Target, a NurA domain-containing protein from Nitrososphaeria: MHNQLNLQDLESNLESMKKSLINNFSNSYFCKDYKNLIDNKKLVFVDNEEGIPIQSWGIQSEKYSNLKMNRIYPKEDEKLVFGIDSSCIKIAEVEDGGLYAVKGSVGISFKGKPMAHLKIGPLIFYLNEEVFQSLKFDRNVFKLVLFNDEYAKKFLRINIERYIQFWISKLISGCILLIDGSLKSSIFENHLCDIQKIIENSVINRNSIIGISKSSRIKILKYLSYPLIRSTVPSYVDINLIIRSLISKTYGDHLLVKLSSTEYSNILRADVVTYNNDLNSTLGILLYNELINFGYPSTLSLSHHVSVFSNTELASIKSFVKSNYSIREVTHENARSSVLGTSWR

Starting minibinder: MTEREEVIDLLNQLYISISVMAVFIQDERAKKGDDAEKDPFFRRVKSVYREAVRTFNYVKNNLDKGGYKEQIKALREILDASREVNDVIL

The predicted pose of the binder on its target:
Amino acid sequence: MHNQLNLQDLESNLESMKKSLINNFSNSYFCKDYKNLIDNKKLVFVDNEEGIPIQSWGIQSEKYSNLKMNRIYPKEDEKLVFGIDSSCIKIAEVEDGGLYAVKGSVGISFKGKPMAHLKIGPLIFYLNEEVFQSLKFDRNVFKLVLFNDEYAKKFLRINIERYIQFWISKLISGCILLIDGSLKSSIFENHLCDIQKIIENSVINRNSIIGISKSSRIKILKYLSYPLIRSTVPSYVDINLIIRSLISKTYGDHLLVKLSSTEYSNILRADVVTYNNDLNSTLGILLYNELINFGYPSTLSLSHHVSVFSNTELASIKSFVKSNYSIREVTHENARSSVLGTSWR
Amino acid sequence: MTEREEVIDLLNQLYISISVMAVFIQDERAKKGDDAEKDPFFRRVKSVYREAVRTFNYVKNNLDKGGYKEQIKALREILDASREVNDVIL
């Protein structure tokens, strides 16, 4: 039964075979026409109607491909950290629109410890063309929402988040405000509570705003993140030129960041607005005041957790809606709540 | 600095933008299959993507033939269109 091949001998044989297969595969797979097909995501050129492939191109400017890595030094300055997030679910399809529930959240931490959290909602919205007209949105925004529930959810999430961000930015001073997402203008924003106004409030109140996001759609950022992955100290790379070339109205300094000292922790995109034009100090203060878990700020993890709908909660919302035709909307205090707060009978 | 260097810089920007649109198209097809085509925004992104690829290839192939002012104009126009859809994608 036991043929006395020990486990080490077997593993050595398997490693030798693996090396041989890799070598053979490497020699036979160099197809000039397909070099770097690439990331294994099939590019799209599924729609190859004209038969015009994109020609290969290397980035030919060091300003896009050879960026300096900058170390972040923790800076002792005790500040509260606020994190804001949301989530949205579709409740029902209705004859001329959709019914959605949205929750917002605020997480609050001090010295890396959770202090409190706030829940806003669930708020129930009925979205149709008349609502968009009354909110004075461009017809193109309604078209996006009409044809894709993901844009309807994005529209609602952006609006509740901007409302909470605007409210918080006026109430706090000398704090750090973390947002799950980019600091950019959006076609989904209500002009009464847009990111520019939130930034203005925060600068006046000496708050720093930091948008944290992951961006899997910007492939060049993957290559630029390689030095950060190996770093044993918190660091950033300035990606302003790339972000500003892709997006029309963005705010702050655009960075790739590693917020922890652990190799192979997450690399994040960060948009940083400072009140004092001191990026390094702002990041250093963040590191001092925030618990970073695998490269991610724990205050944002808290706010995300608070905002998520459970299956039980969804079922309760649907049951409530079905048994009660008069739905009380608790949304914007002014422009939207009076329209959405009326019964839809 | 030079007009040729500006064309190359704009080609770099357009290449990055094309990559963003390509990933979006791929992701939407992976999620929705043929139903992705029912979304007018998806069709708009495909339209912009095609024009961007054509402009990129045309300018790249004619880079050594002069005409830099027209090339810059064409690249800026398609970059503006690309940014419009990327503002929604990203």

All structures and binding outcomes here are computed, and none has been measured in an experiment.

## Mutant 1

The starting binder, the first lead, receives Val23 to Ala and Gln26 to Met, both in helix 1. Val23 rests against target Arg217 and Lys219, while Gln26 has no lasting partner. What the pair does, basically, is reduce predicted binding, so the lead stays unchanged. Ala23 only grazes target Arg217, and Met26 finds nothing to hold. Alanine is probably too short to cover the target's long side chains, though either mutation could contribute.

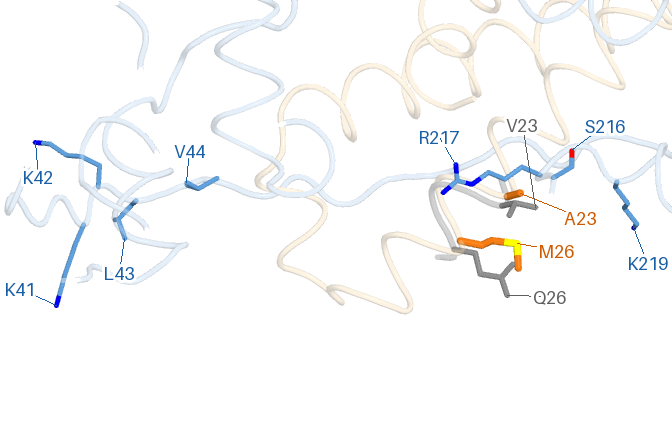
Binder Val23 to Ala and Gln26 to Met near target Leu43, Arg217 and Lys219, with old side chains gray, new ones orange and target residues blue. Each close-up shows one of several predicted models, with close polar atoms joined by dashes; the text follows the consensus of the predictions, so the two can differ.

## Mutant 2

Helix 3 takes Lys46 to Asp and Phe56 to Tyr. Lys46 makes no stable contact, and Phe56 lies against target Trp57. Should these mutations be made, recognition of the target is expected to deteriorate, and neither is kept. Tyr56 leaves the tryptophan, the binder shifts, and its Asn12 loses target Ile59 and Gln60. The added hydroxyl may suit this aromatic contact poorly.

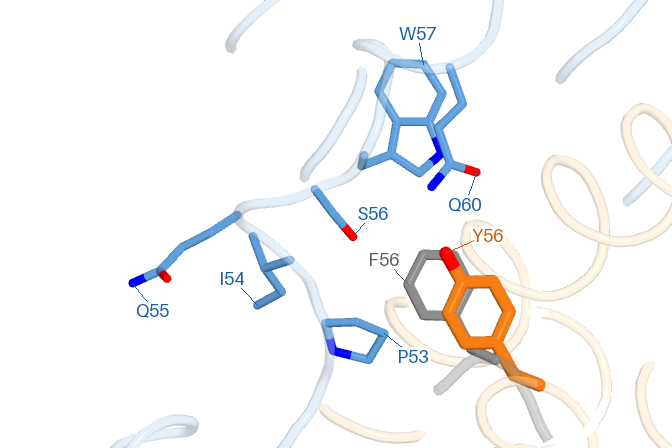
Binder Phe56 to Tyr, with target Ile54, Gln55 and Trp57.

## Mutant 3

Pro40 to Asp and Arg50 to Val also fall in helix 3. Pro40 sits against target Phe147, and Arg50 brushes target Asp47 and Glu50. In this mutant, the modelled interaction is greatly weakened, and the current lead stands. The binder moves, with Asp40 now meeting target Trp344 and Val50 skimming target Asn48 and Ile52. A carboxylate is likely a poor substitute for proline's nonpolar ring beside a phenylalanine.

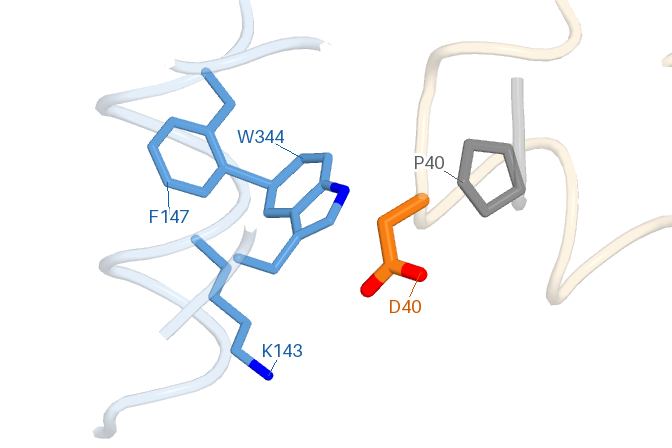
Binder Pro40 to Asp, with target Lys143, Phe147 and Trp344.

## Mutant 4

Helix 1 receives Tyr15 to Lys and Gln26 to Asp. Tyr15 lies across target Ile54 and Trp57, whereas Gln26 is unengaged. The prediction classifies this mutant as strongly affinity-reducing, and it is set aside. Lys15 reaches the same two residues and Asp26 stays free, but the pose changes: binder Asn12 loses target Ile59, and binder Lys60 loses target Trp57. A flexible, charged chain probably seats this hydrophobic patch less well than a broad ring.

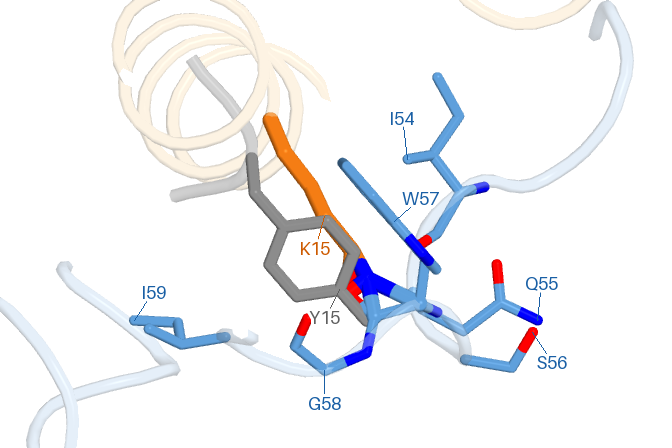
Binder Tyr15 to Lys, with target Ile54, Trp57 and Ile59.

## Mutant 5

The mutations are Asp27 to Asn and Arg29 to Asp, in helix 1. Asp27 forms a salt bridge with target Arg217, and Arg29 lightly touches target Asp47. This mutant is one to drop, as it is predicted to bind worse. Neither new residue holds a contact. Removing the charge pair is a plausible cost, and so is placing an acid near the target's aspartate.

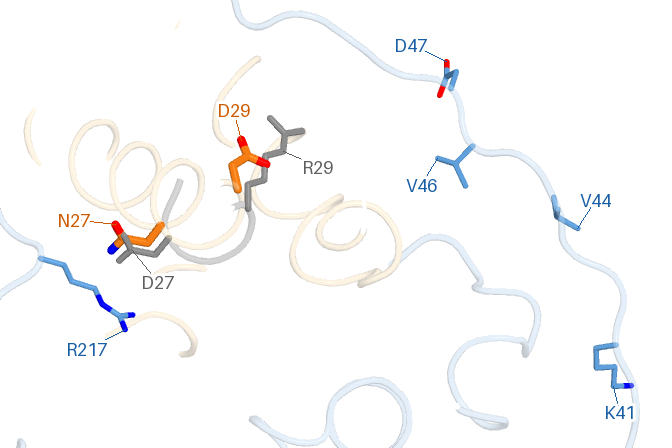
Binder Asp27 to Asn and Arg29 to Asp, with target Asp47 and Arg217.

## Mutant 6

Phe41 to Val and Asn57 to Tyr in helix 3 join Leu90 to Lys at the binder's C-terminus. Phe41 contacts target Leu144 and Tyr151, Asn57 has no regular partner, and Leu90 nestles among target Ile218, Leu246 and Ile247. What the trio does is sharply reduce predicted binding, and it is discarded. No reliable bound arrangement emerges, so the new contacts are unknown. Shrinking one hydrophobic anchor while charging another may remove too much support.

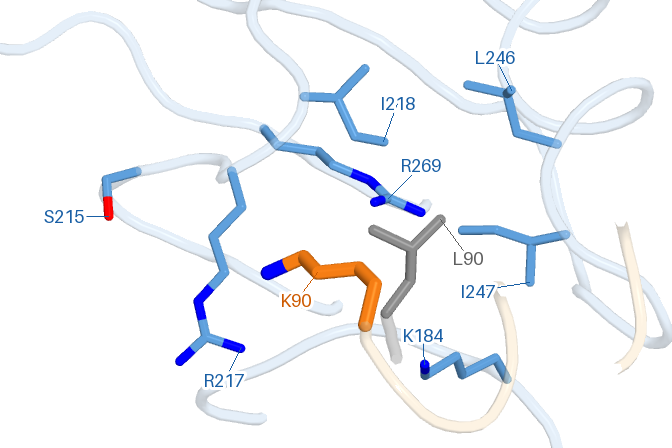
Binder Leu90 to Lys, with target Ile218, Leu246 and Ile247.

## Mutant 7

Gln26 to Met alters the unengaged helix 1 position, and Leu90 to Thr replaces the leucine lying against target Ile218, Leu246 and Ile247. Should both be made, predicted recognition will deteriorate, so the current lead remains. Met26 stays free, and Thr90 only skims target Lys154, Lys184 and Ile247. Target Leu246 trades binder Ile16 for binder Asn86, and binder Val53 gains target Ile52. Threonine seems too small and polar for the leucine's site.

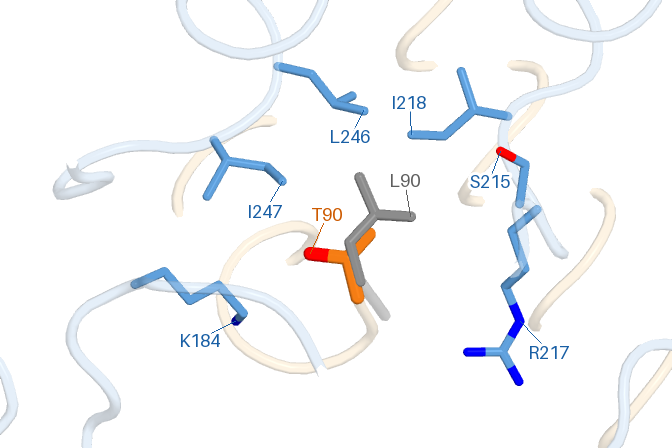
Binder Leu90 to Thr, with target Lys184, Ile218, Leu246 and Ile247.

## Mutant 8

Val23 to Tyr in helix 1 accompanies Asp87 to Ala in helix 4. Val23 touches target Arg217 and Lys219. Asp87 rests on target Ser248 and hydrogen-bonds to its side chain and backbone, while its own backbone bonds to target Lys184. In this mutant, the computed interaction is weakened, and neither mutation stays.

Ala87 keeps only the bond to target Lys184, and Tyr23 meets target Ile220. The binder shifts, and despite gains elsewhere its Ile16 loses target Ile59 and Ile220. Tyrosine's bulk may displace helix 1, and alanine has no side-chain group for hydrogen bonding.

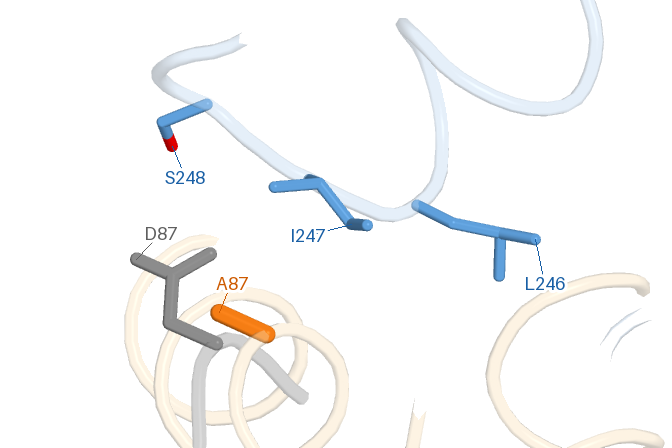
Binder Asp87 to Ala, with target Leu246, Ile247 and Ser248.

## Mutant 9

Ala22 to Ser and Gln26 to Glu change two unengaged helix 1 residues, and Pro40 to Ile replaces the partner of target Phe147. The predicted classification is affinity-reducing, so the current lead holds. In an altered pose, Ser22 remains free, Glu26 hydrogen-bonds to target Asn140, and Ile40 grazes target Ser248. Helix 4 loses packing against target Tyr151, Ile247 and Ser248, which probably outweighs the new bond.

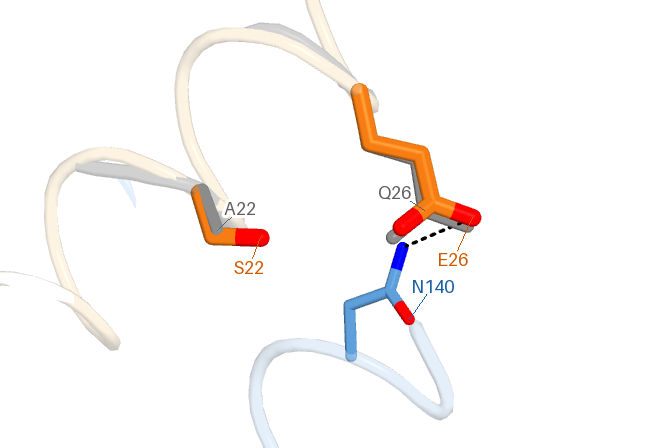
Binder Ala22 to Ser and Gln26 to Glu, with target Asn140 and the old binder overlaid on the new pose.

## Mutant 10

Helix 1 takes Asp9 to Ile and Ile16 to Phe. Asp9 forms a salt bridge with target Lys63 and a hydrogen bond with target Tyr64. Ile16 sits among target Ile59, Tyr64, Ile220, Ile242 and Leu246. This mutant is a drop, with poorer predicted binding. Ile9 makes neither polar bond, and both Phe16 and binder Asn12 lack contact with target Ile59. The lost bonds, an awkward fit of the larger ring, or both may be responsible.

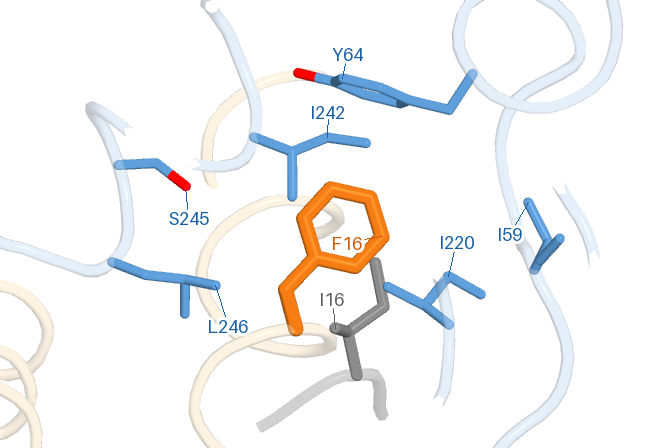
Binder Ile16 to Phe, with target Ile59, Tyr64, Ile220 and Leu246.

## Mutant 11

Ser19 to Glu in helix 1 is paired with Arg83 to Lys in helix 4. Ser19 just reaches target Arg217. Arg83 hydrogen-bonds to the backbone of target Ser245 and lies along target Leu246, Ile247 and Ser248. What these mutations do is lower predicted binding, and they are left behind. Glu19 makes only glancing contacts. Lys83 bonds to the backbone of target Arg244 and leans on target Ser245, suggesting that lysine cannot reproduce arginine's broad packing.

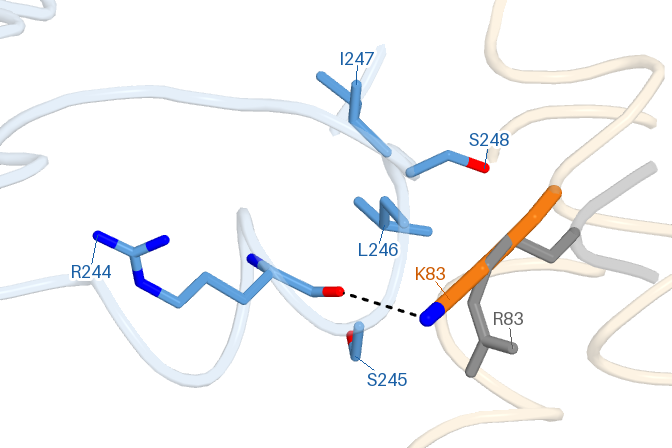
Binder Arg83 to Lys, with target Arg244 through Ser248.

## Mutant 12

Helix 1 receives Ser19 to Gln and Phe24 to Tyr. Both old residues brush target Arg217, and Phe24 also grazes target Tyr151. Should both be made, recognition is predicted to improve, and this mutant becomes the current lead. Gln19 lightly touches target Arg217 and Lys219, and Tyr24 settles against that arginine. Binder Lys32 and Asp39 also gain contacts with target Phe147. Fuller coverage of the arginine may help, though neither mutation can be credited alone.

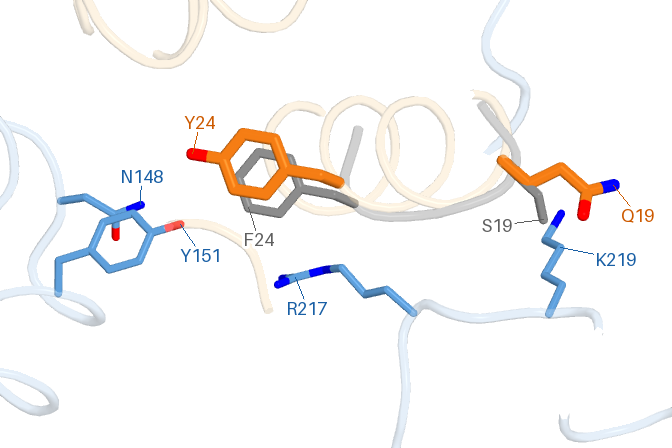
Binder Ser19 to Gln and Phe24 to Tyr, with target Tyr151, Arg217 and Lys219.

## Mutant 13

The new lead takes Gln26 to Phe, Arg50 to Ala and Asp87 to Ile. Here Gln26 skims target Phe45, Arg50 rests on target Glu50, and Asp87 bonds to target Ser248 and Lys184. In this mutant, the predicted interaction is much weaker, and nothing is carried forward.

Phe26 and Ala50 have no stable partners. Ile87 keeps the backbone bond to target Lys184 but exchanges target Ser248 for Ser185 and Ile247. The binder shifts and loses contacts with target Phe147 and Arg217. The polar residues may have helped to hold it in register.

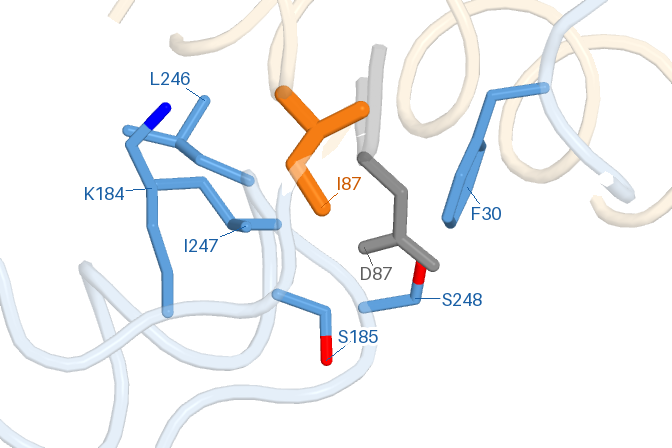
Binder Asp87 to Ile, with target Lys184, Ser185, Ile247 and Ser248.

## Mutant 14

This mutant combines Asn12 to Asp, Gln26 to Asp and Asp87 to Ser. Asn12, in helix 1, hydrogen-bonds to target Trp57 and the Gln60 backbone and touches target Ile59 and Tyr64. Gln26 brushes target Phe45, and Asp87 holds target Ser248 and Lys184. The computed classification is strongly affinity-reducing, so mutant 12 remains the current lead.

Asp12 adds bonds to target Ser61, and Asp26 is unengaged. Ser87 retains the bonds to target Lys184 and the Ser248 backbone. Elsewhere, binder Val20 loses target Arg217, and binder Lys32 and Asp39 lose target Phe147. These losses may matter, but the contacts do not reveal which mutation causes them.

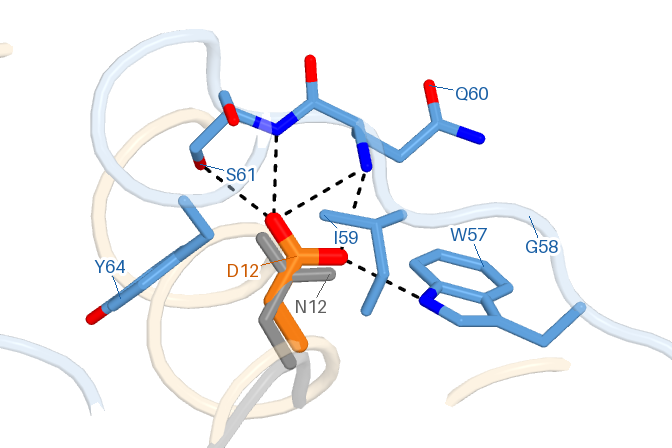
Binder Asn12 to Asp, with target Trp57, Gln60 and Ser61.

## Mutant 15

Asn12 to Asp now comes with Lys32 to Arg, also in helix 1. Asn12 contacts target Trp57, Ile59, Gln60 and Tyr64, and Lys32 bonds to the backbone of target Phe147. This mutant is a keeper, predicted to bind better, and becomes the current lead.

Asp12 adds bonds to the side chain and backbone of target Ser61. Arg32 preserves the lysine's bond and also lies against target Asn148. These gains apparently outweigh the approach of binder Lys31 to the like-charged target Arg217. Asp12 alone is therefore unlikely to explain mutant 14.

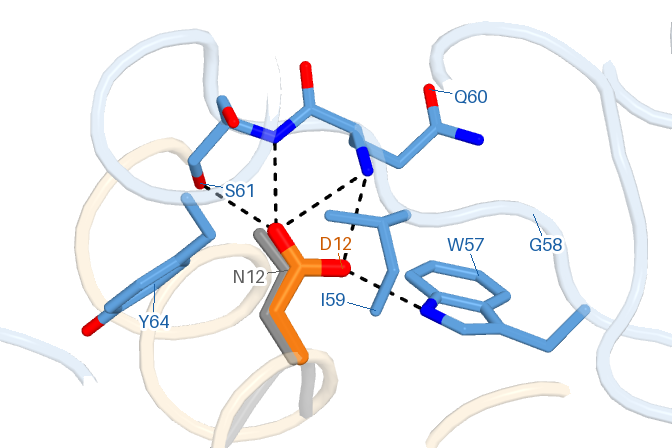
Binder Asn12 to Asp, with target Trp57, Gln60 and Ser61 and the old binder overlaid on the new pose.

## Mutant 16

The mutations are Val23 to Thr, Arg44 to Glu and Asp87 to Ser. Val23 contacts target Arg217 and Lys219, Arg44 in helix 3 leans on target Trp344, and Asp87 bonds to target Ser248 and Lys184. What the three do, basically, is boost predicted binding, and all are kept.

Thr23 stays on target Arg217, and Ser87 still bonds to target Lys184 and the Ser248 backbone. Glu44 keeps the tryptophan contact and adds a salt bridge to target Arg345. Binder Glu28 pairs with target Arg217, while binder Glu84 loses target Trp344. Better charge matching is a likely reason, although no mutation is tested alone.

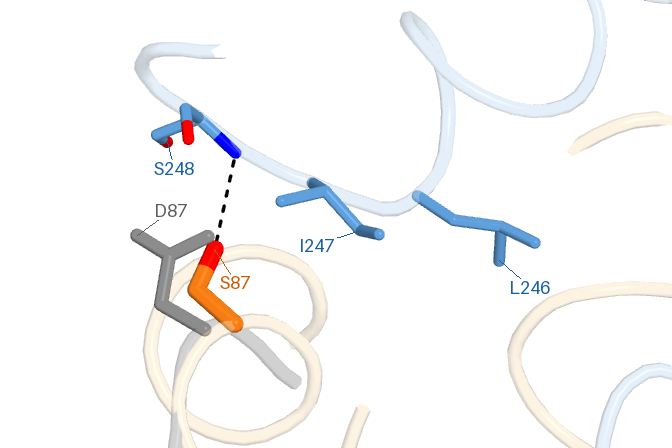
Binder Asp87 to Ser, with target Leu246, Ile247 and Ser248.

## What the predictions favor

Mutant 16 is the best design overall, with a confidently modelled interface and far better predicted binding than the start. It carries Asn12 to Asp, Ser19 to Gln, Val23 to Thr, Phe24 to Tyr, Lys32 to Arg, Arg44 to Glu and Asp87 to Ser.

Final sequence: MTEREEVIDLLDQLYISIQVMATYIQDERAKRGDDAEKDPFFREVKSVYREAVRTFNYVKNNLDKGGYKEQIKALREILDASREVNSVIL

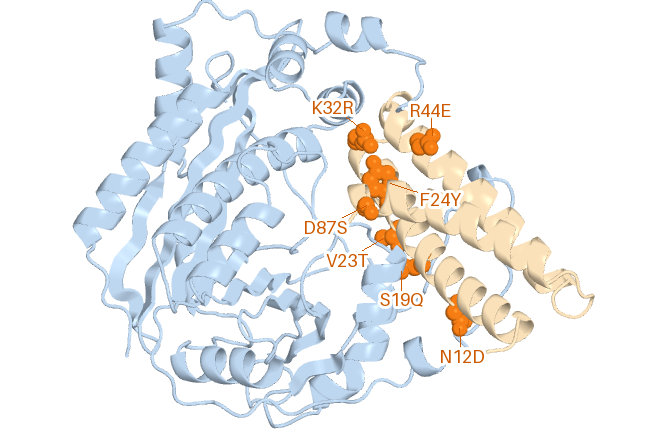
The final complex, with the target pale blue, the binder pale orange and side chains that differ from the start as orange spheres.

Every mutant changes several residues, so preferences at single positions are inferences. The predictions favor keeping the binder's nonpolar anchors: aromatic Tyr15 and Phe56 on target Ile54 and Trp57, aliphatic Ile16 and Leu90 around target Leu246, and Pro40 and Phe41 on target Phe147 and Tyr151.

Around these, they favor binder acids at 9, 27 and 44, facing target Lys63, Arg217 and Arg345 respectively. They also favor a hydrogen-bond acceptor at binder position 12, glutamine at 19, a compact branched residue at 23, tyrosine at 24, arginine at 32 and 83, and a small polar residue at 87.

They disfavor shrinking the anchors or making them polar, breaking salt bridges, and placing a nonpolar residue at binder position 87. Binder Gln26 is also best left alone: every mutant that replaces it is predicted to bind worse, although its sparse contacts do not explain why.